The target was the ribonuclease P protein component from a Chloroflexota bacterium.

Target sequence: MPAEQRLRRKSDFDAVFREGIRASRGPLALRARARGEAAEEQPCRFGFAVSSRLGGAVQRNRIRRRLRESVRQLNLTGDCAGLDVVVIARQGAAEADFHQLDATLRSLVRRSLRQLRADGGAS

Starting nanobody, numbered sequentially along its chain: EVQLVESGGGLVQPGRSLTLSCAASGFTLDDSIAGWYRQAPGKQRELVAAIWDGLEPPADSVKGRFTISRDNAKNSIYLQMNSLRPEDTALYYCAAMDEETVDFYWGQGTQVTVSS

Predicted starting complex, target first:
């Protein structure tokens, strides 16, 4: 995943956890925040949290790899912009196939984009 | 009800060590993202240390005087603070995220004062 599409700084993760909206569906949840008007044209940045309850290191890295591919496509197609997002894999994520994870993640991101852009416009 | 309760703060001399504790009730810290924050007078609250379990660690993760740890049997996290300096004086808060609800919770804070 390109560096400009990764959350890398403590302060960026902290802002997502303190200020981010939350959304969840099935095996995935996320917290997301808008970076501000200046960043609305920039790709979304992602971090991935995969609980140790979901399996050993190999299985958890497999889940991360699948989620990274899904978000890479979102940024490549321009379907996500201007957000910082932490994606959380939950119960069921190890058993889900890629299409299920991808569809779920896209739905959560789209919902979060709509909410954060509406909230930013209203405030 | 969810509670995070910090303890172990106090007055310490520069160069000494202190261990802060945070006990959770109402949810399980196991595999949670959790951390310690601090706020000095007139400053914004800042992240001091975090357990990034399951998360790729930030590139600027602190390796230094402060170490966070977790004891799942006691549903608690700890902050070991070494080589304390006067600028470490602050109110220290525990925070954690419930993985099921994705809610983020705060404790009430415990005061650490580093002074001669």
């Amino acid at each position: 995943m390109p560096a400009e599409q990764r959350l890398r700084r403590k302060s960026d993760f902290d802002a997502v956890f303190r200020e981010g909206i939350r959304a969840s569906r099935g095996p995935l949840a996320l917290r997301a925040r808008a970076r501000g008007e200046a960043a609305e044209e920039q790709p979304c940045r992602f971090g991935f949290a995969v609980s140790s309850r979901l399996g050993g290191a190999v299985q958890r890295n497999r889940i991360r790899r699948r989620l990274r591919e899904s978000v890479r496509q979102l940024n490549l197609t321009g379907d996500c912009a201007g957000l910082d997002v932490v994606v959380i894999a939950r119960q069921g994520a190890a058993e889900a196939d890629f299409h299920q994870l991808d569809a779920t993640l896209r739905s959560l991101v789209r919902r979060s984009l709509r909410q954060l852009r509406a909230d930013g416009g209203a405030s | 009800e969810v509670q995070l309760v910090e303890s172990g703060g106090g007055l310490v001399q520069p160069g000494r060590s202190l261990t802060l504790s945070c006990a959770a009730s109402g949810f399980t810290l196991d595999d949670s993202i959790a951390g310690w924050y601090r706020q000095a007078p007139g400053k914004q609250r800042e992240l001091v240390a975090a357990i990034w379990d399951g998360l790729e660690p930030p590139a600027d993760s602190v390796k230094g005087r402060f170490t966070i740890s977790r004891d799942n049997a006691k549903n608690s996290i700890y902050l070991q603070m070494n080589s304390l300096r006067p600028e470490d004086t602050a109110l220290y808060y525990c925070a954690a995220m419930d993985e099921e609800t994705v809610d983020f919770y705060w404790g009430q804070g415990t005061q650490v004062t580093v002074s001669s």

All structures and binding effects described here were computed, and none is an experimental observation.

## Design 1

L55V with T101V made predicted binding much weaker. In the binder's CDR2, L55 had rested against target F13, F17 and G47–A49, a surface that the shorter valine may not have reached. The variant could not be placed reliably, so the starting nanobody remained the template for further substitutions.

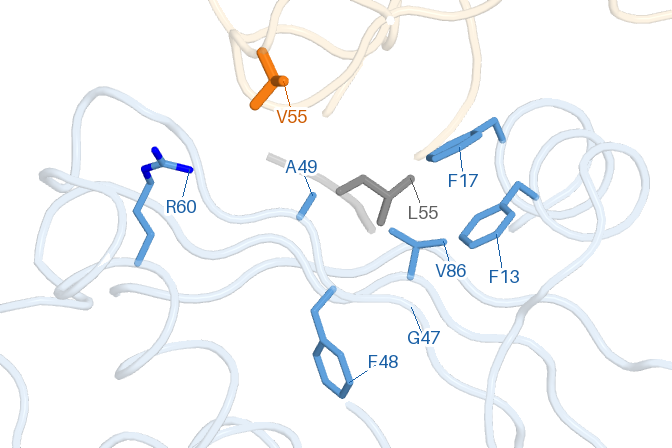
L55V overlaid on the earlier pose near target F13, F17 and A49, with the old side chain gray, the new orange and target residues blue. In every panel, a dashed line is a polar contact in that particular model; the description keeps to bonds found in a majority of the models.

## Design 2

Predicted affinity rose with D31N, E99L and E100D. All three original side chains had formed salt bridges with target R53. D100 preserved that pairing, N31 still hydrogen-bonded to target S51, and L99 settled against target S51 and I88. Together they may have traded redundant charge for nonpolar contact. This design became the template.

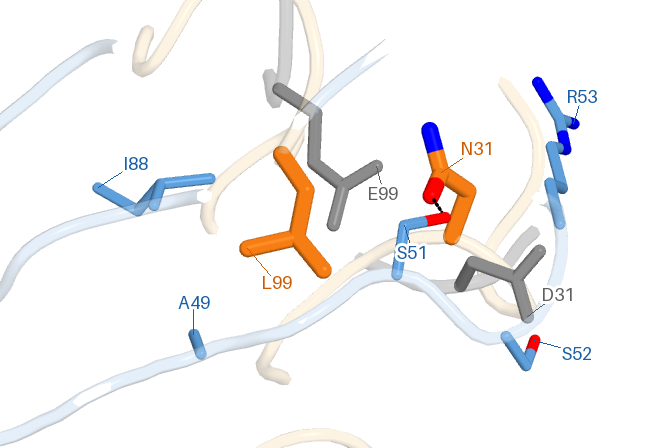
D31N and E99L beside target S51, R53 and I88.

## Design 3

M97L and F104V, both in CDR3, strengthened the modelled interaction and were carried forward. L97 exchanged target F17 for V16 while keeping R31 and I88, and V104 left target F17 and R18 for R31. The binder repositioned, and its N31 gained hydrogen bonds to target S52, so the benefit may have come from the overall fit.

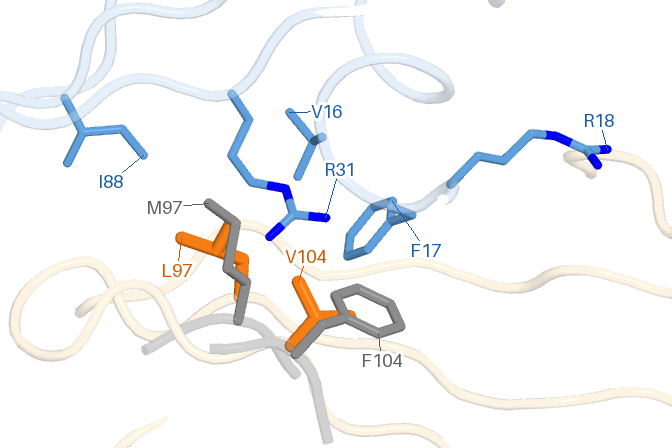
M97L and F104V among target V16, F17, R31 and I88.

## Design 4

N31S with T101S was expected to hurt. S101 kept its backbone hydrogen bond to target R22, but S31 bonded to target R53 instead of S51 and S52. Asparagine's longer amide, both donor and acceptor, probably suited those serines better.

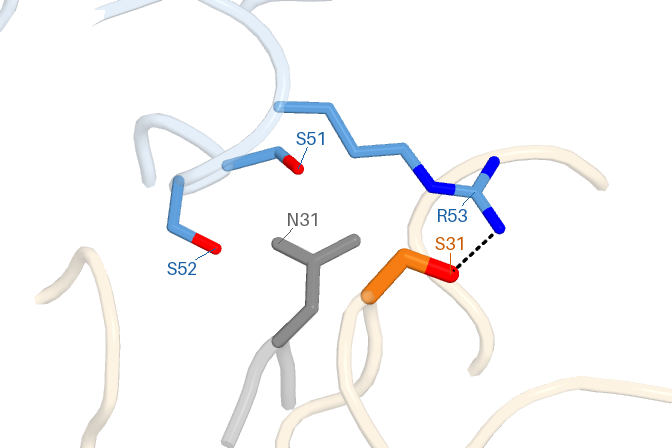
N31S beside target S51, S52 and R53.

## Design 5

Predicted affinity fell sharply with I33N, L97V and D100G, and no dependable complex emerged. In the template, I33 had covered target F13, V16 and F17, L97 had met target V16, R31 and I88, and D100 had paired with target R53. Removing hydrophobic bulk and a favorable charge together was probably too costly.

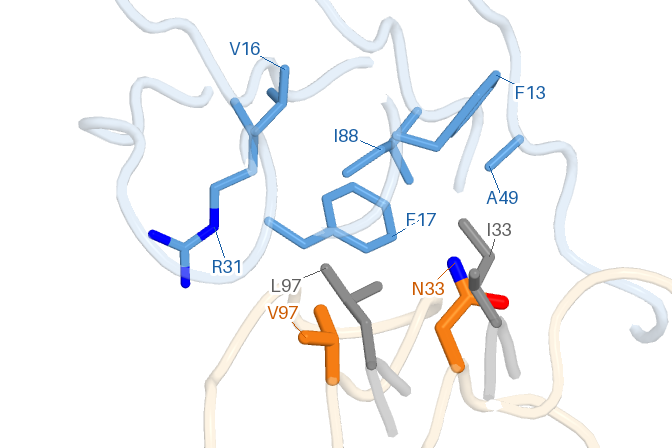
L97V and I33N near target F13, V16, F17 and I88.

## Design 6

With G35Y, W52Y and D53E, the nanobody was predicted to bind far more weakly. Its W52 had filled a broad site including target F13, V16, F48 and V86, and hydrogen-bonded to the F48 backbone. In the altered pose, Y52 only grazed target K10. New contacts from Y35 to target F17 and E53 to target S52 apparently could not compensate.

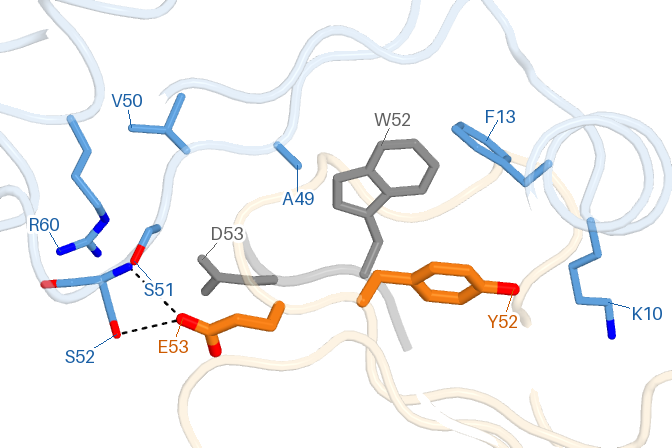
W52Y and D53E with target K10, F13 and S52.

## Design 7

W52R and E56T weakened predicted binding. Of the tryptophan's target partners, R52 kept only F13, while T56 lost the glutamate's contact with target R6. A flexible cation was probably a poor replacement for an indole on this largely nonpolar surface.

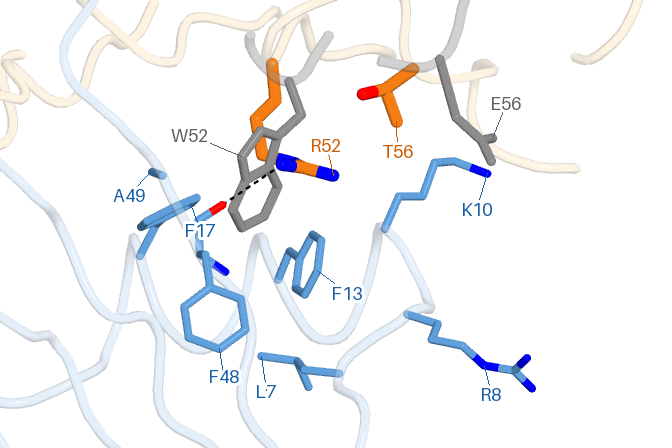
W52R and E56T near target F13, F48 and A49.

## Design 8

The modelled interaction became much weaker with I33L, W52L and L55H. As the binder moved, L33 kept target F17 but lost F13 and V16, and L52 merely brushed target I88. Position 55 had no persistent contact in either template or variant. Side-chain shape seemed to matter beyond hydrophobicity alone.

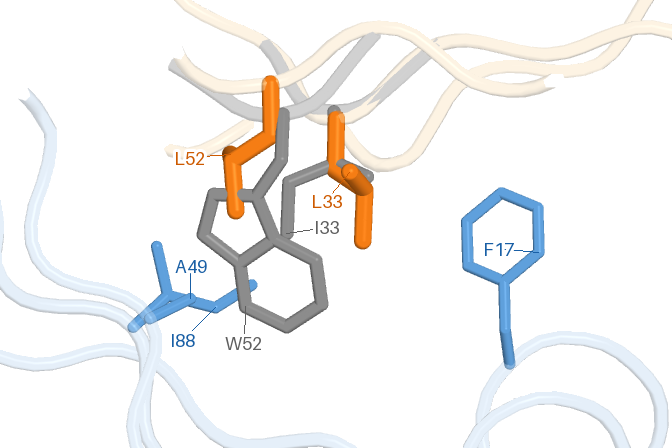
W52L and I33L near target F17 and I88, with the old binder overlaid on the new pose.

## Design 9

The design carrying S32A and P57V was predicted to bind more tightly and became the template. Position 32 made no lasting contact before or after. V57, however, lay against target R8 and F13, where proline had made no steady contact, and binder I33 and W52 both gained target L7. Replacing proline may also have let CDR2 settle differently.

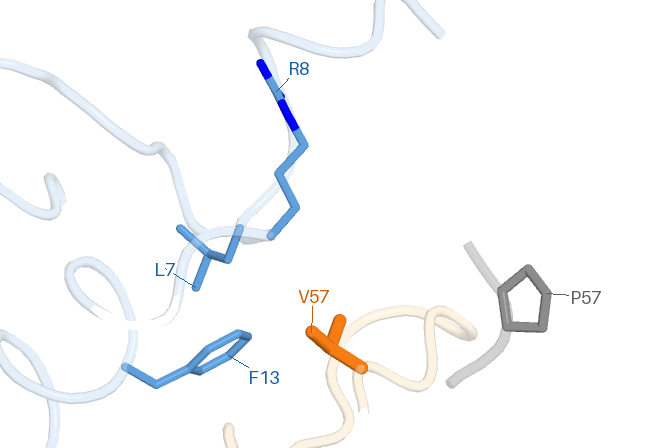
P57V near target L7, R8 and F13, with the old binder overlaid on the new pose.

## Design 10

D30E, D53G and D100P were expected to hurt badly, and the binder's placement became uncertain. Its D30 had been peripheral, but D53 had formed salt bridges with target R60 and R64, and D100 with target R53. Besides removing those charges, glycine and proline may have disturbed their loops.

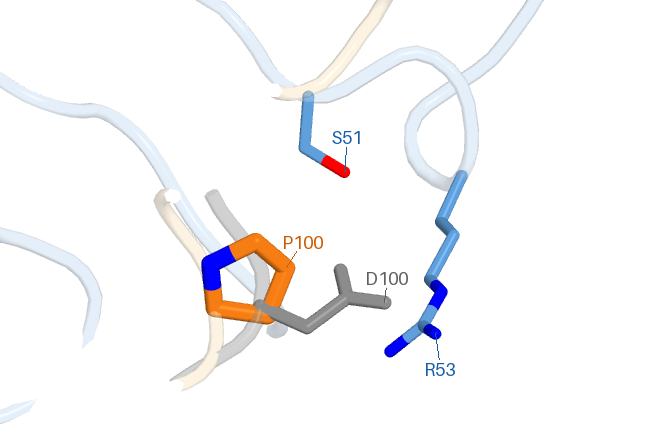
D100P beside target S51 and R53.

## Design 11

Predicted affinity fell when W52R was paired with D103N. Binder W52 had contacted target L7, A49 and V50. Arginine kept L7 but came close to target R6, where repulsion was plausible. Position 103 went from no steady contact to skimming target R22.

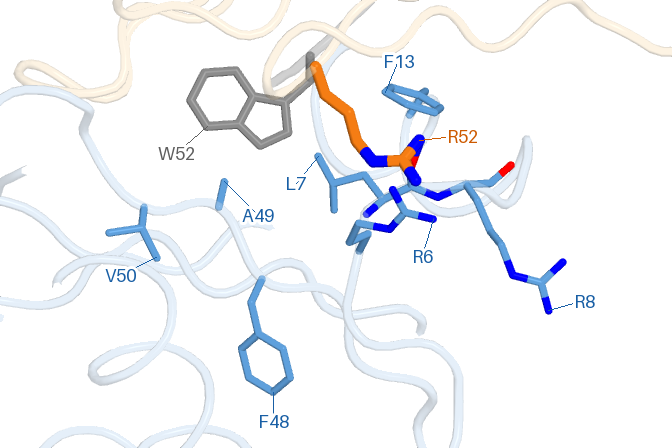
W52R among target R6, L7, A49 and V50.

## Design 12

I33M, V57Q and L97E left predicted binding far weaker. In a displaced pose, M33 kept target F17 but abandoned L7, F13 and V16 for A49, V86 and I88, and Q57 disengaged. E97 gained a salt bridge to target R31, which apparently did not repay the lost hydrophobic contacts.

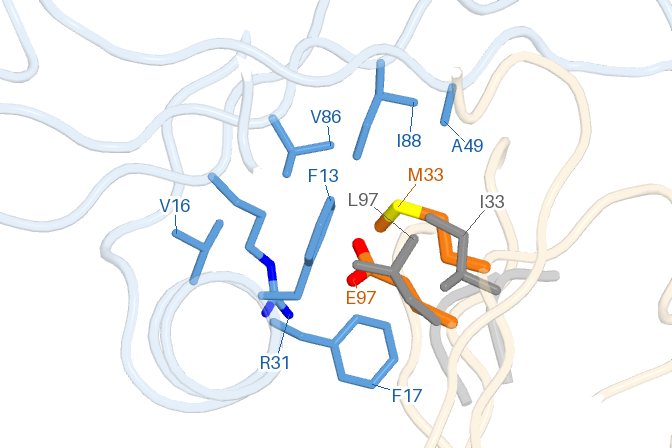
I33M and L97E with target F13, F17, R31 and I88.

## Design 13

Predicted affinity was essentially unchanged by T28S, A34M and V102A, so the template was retained. S28 lost the hydrogen bond to target R53, position 34 stayed marginal to target F17, and A102 drew back from target A29, R31 and R90. These contacts seemed dispensable, although opposing effects could have cancelled.

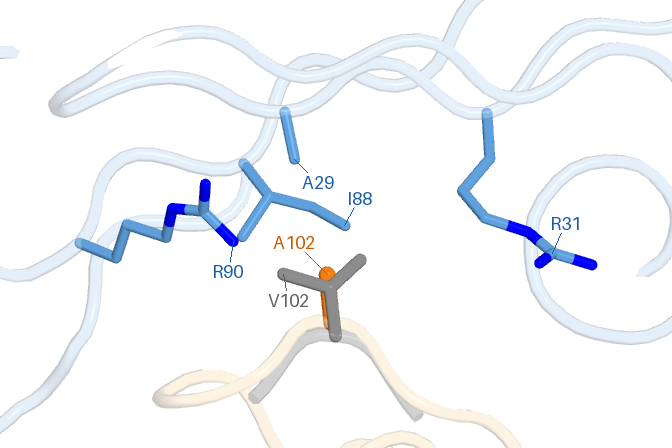
V102A near target A29, R31 and R90.

## Design 14

N31D with V104K greatly weakened the modelled interaction. D31 retained hydrogen bonds to target S51 and the S52 backbone but lost contact with R53. K104 stayed on target F17 and added bonds to the F17 and R18 backbone, yet its charge lay near target R31, a likely penalty.

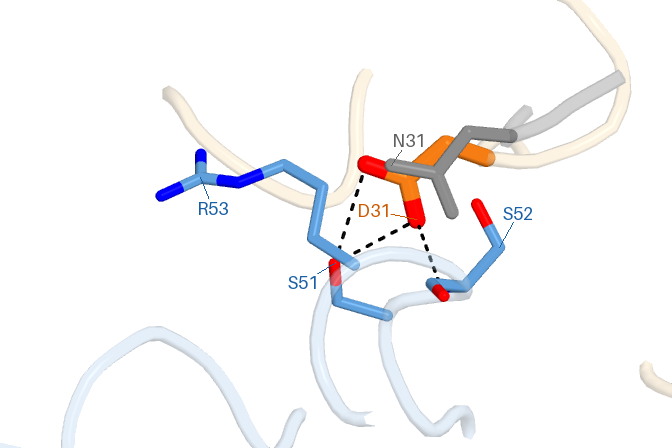
N31D beside target S51, S52 and R53.

## Design 15

Predicted binding was weaker with D53Y and L55F. Binder Y53 hydrogen-bonded to target R60 and the V50 backbone but gave up the salt bridges to R60 and R64. F55 kept target R6 and lost R8. The paired arginines probably favored a carboxylate over a neutral ring.

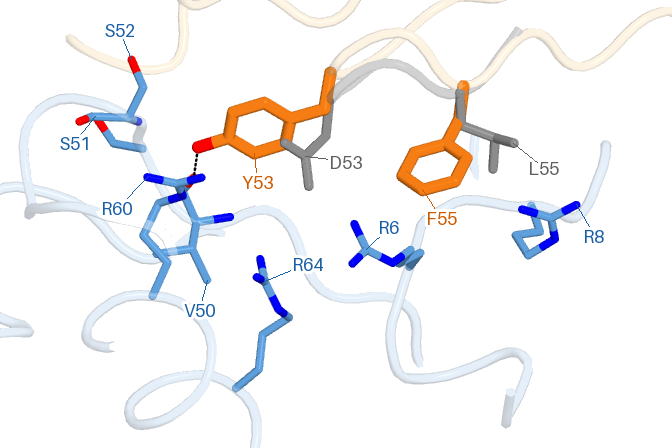
D53Y and L55F with target R6, R8, R60 and R64.

## Design 16

G35Y and L55M sent predicted affinity down steeply. M55 lost the leucine's contacts with target R6 and R8, while Y35 pressed against target F17, which glycine had scarcely reached. As in design 6, the binder moved, suggesting that the ring crowded the interface, though G35Y was never tested alone.

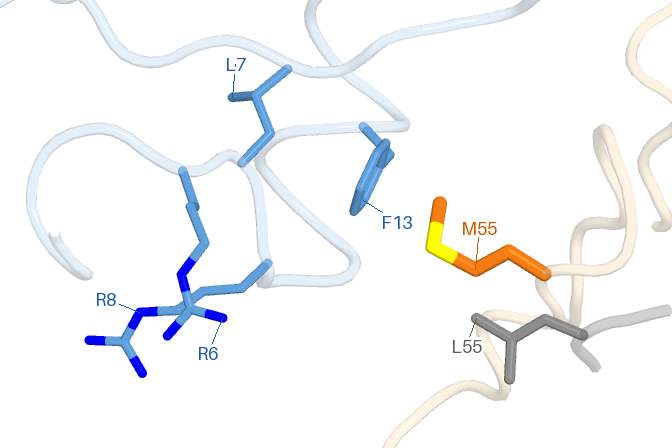
L55M near target R6, L7, R8 and F13.

## Design 17

With A96P and L99K, the nanobody was predicted to bind much more weakly, in a different orientation. P96 lost a glancing contact with target F17. L99 had nestled against target A49, S51 and I88, whereas K99 only skirted target R22. Lysine probably suited that uncharged patch poorly, and proline may have distorted CDR3.

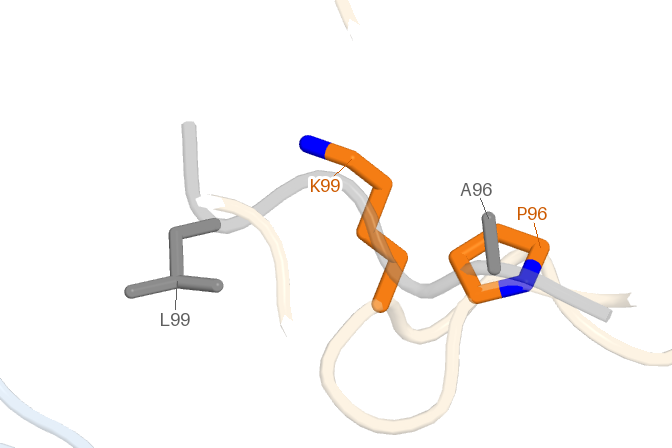
L99K and A96P, with the old binder overlaid on the new pose and no target residue close enough to draw.

## What the predictions favored

Design 9 was the best overall, with far stronger predicted binding than the starting nanobody. It carried D31N, S32A, P57V, M97L, E99L, E100D and F104V.

Final sequence: EVQLVESGGGLVQPGRSLTLSCAASGFTLDNAIAGWYRQAPGKQRELVAAIWDGLEVPADSVKGRFTISRDNAKNSIYLQMNSLRPEDTALYYCAALDLDTVDVYWGQGTQVTVSS

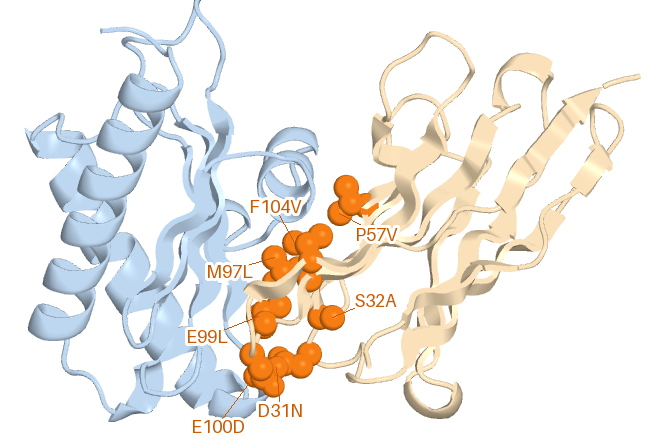
The final complex, with the target pale blue, the binder pale orange and substituted side chains as orange spheres.

Because substitutions always came in groups, individual preferences remained inferences. The predictions favored a well-fitted hydrophobic center, with binder I33, W52 and V57 over target L7, F13, V16, F17 and A49, and binder L97 and L99 around target I88. Around it, they favored an amide at binder position 31 for target S51 and S52, and carboxylates at binder 53 for target R60 and R64 and at binder 100 for target R53.

They disfavored replacing binder W52, removing those carboxylates, putting polar side chains in the hydrophobic center, or adding a bulky ring at 35. Against this arginine-rich surface, they also argued against positive charge at binder positions 52, 99 and 104.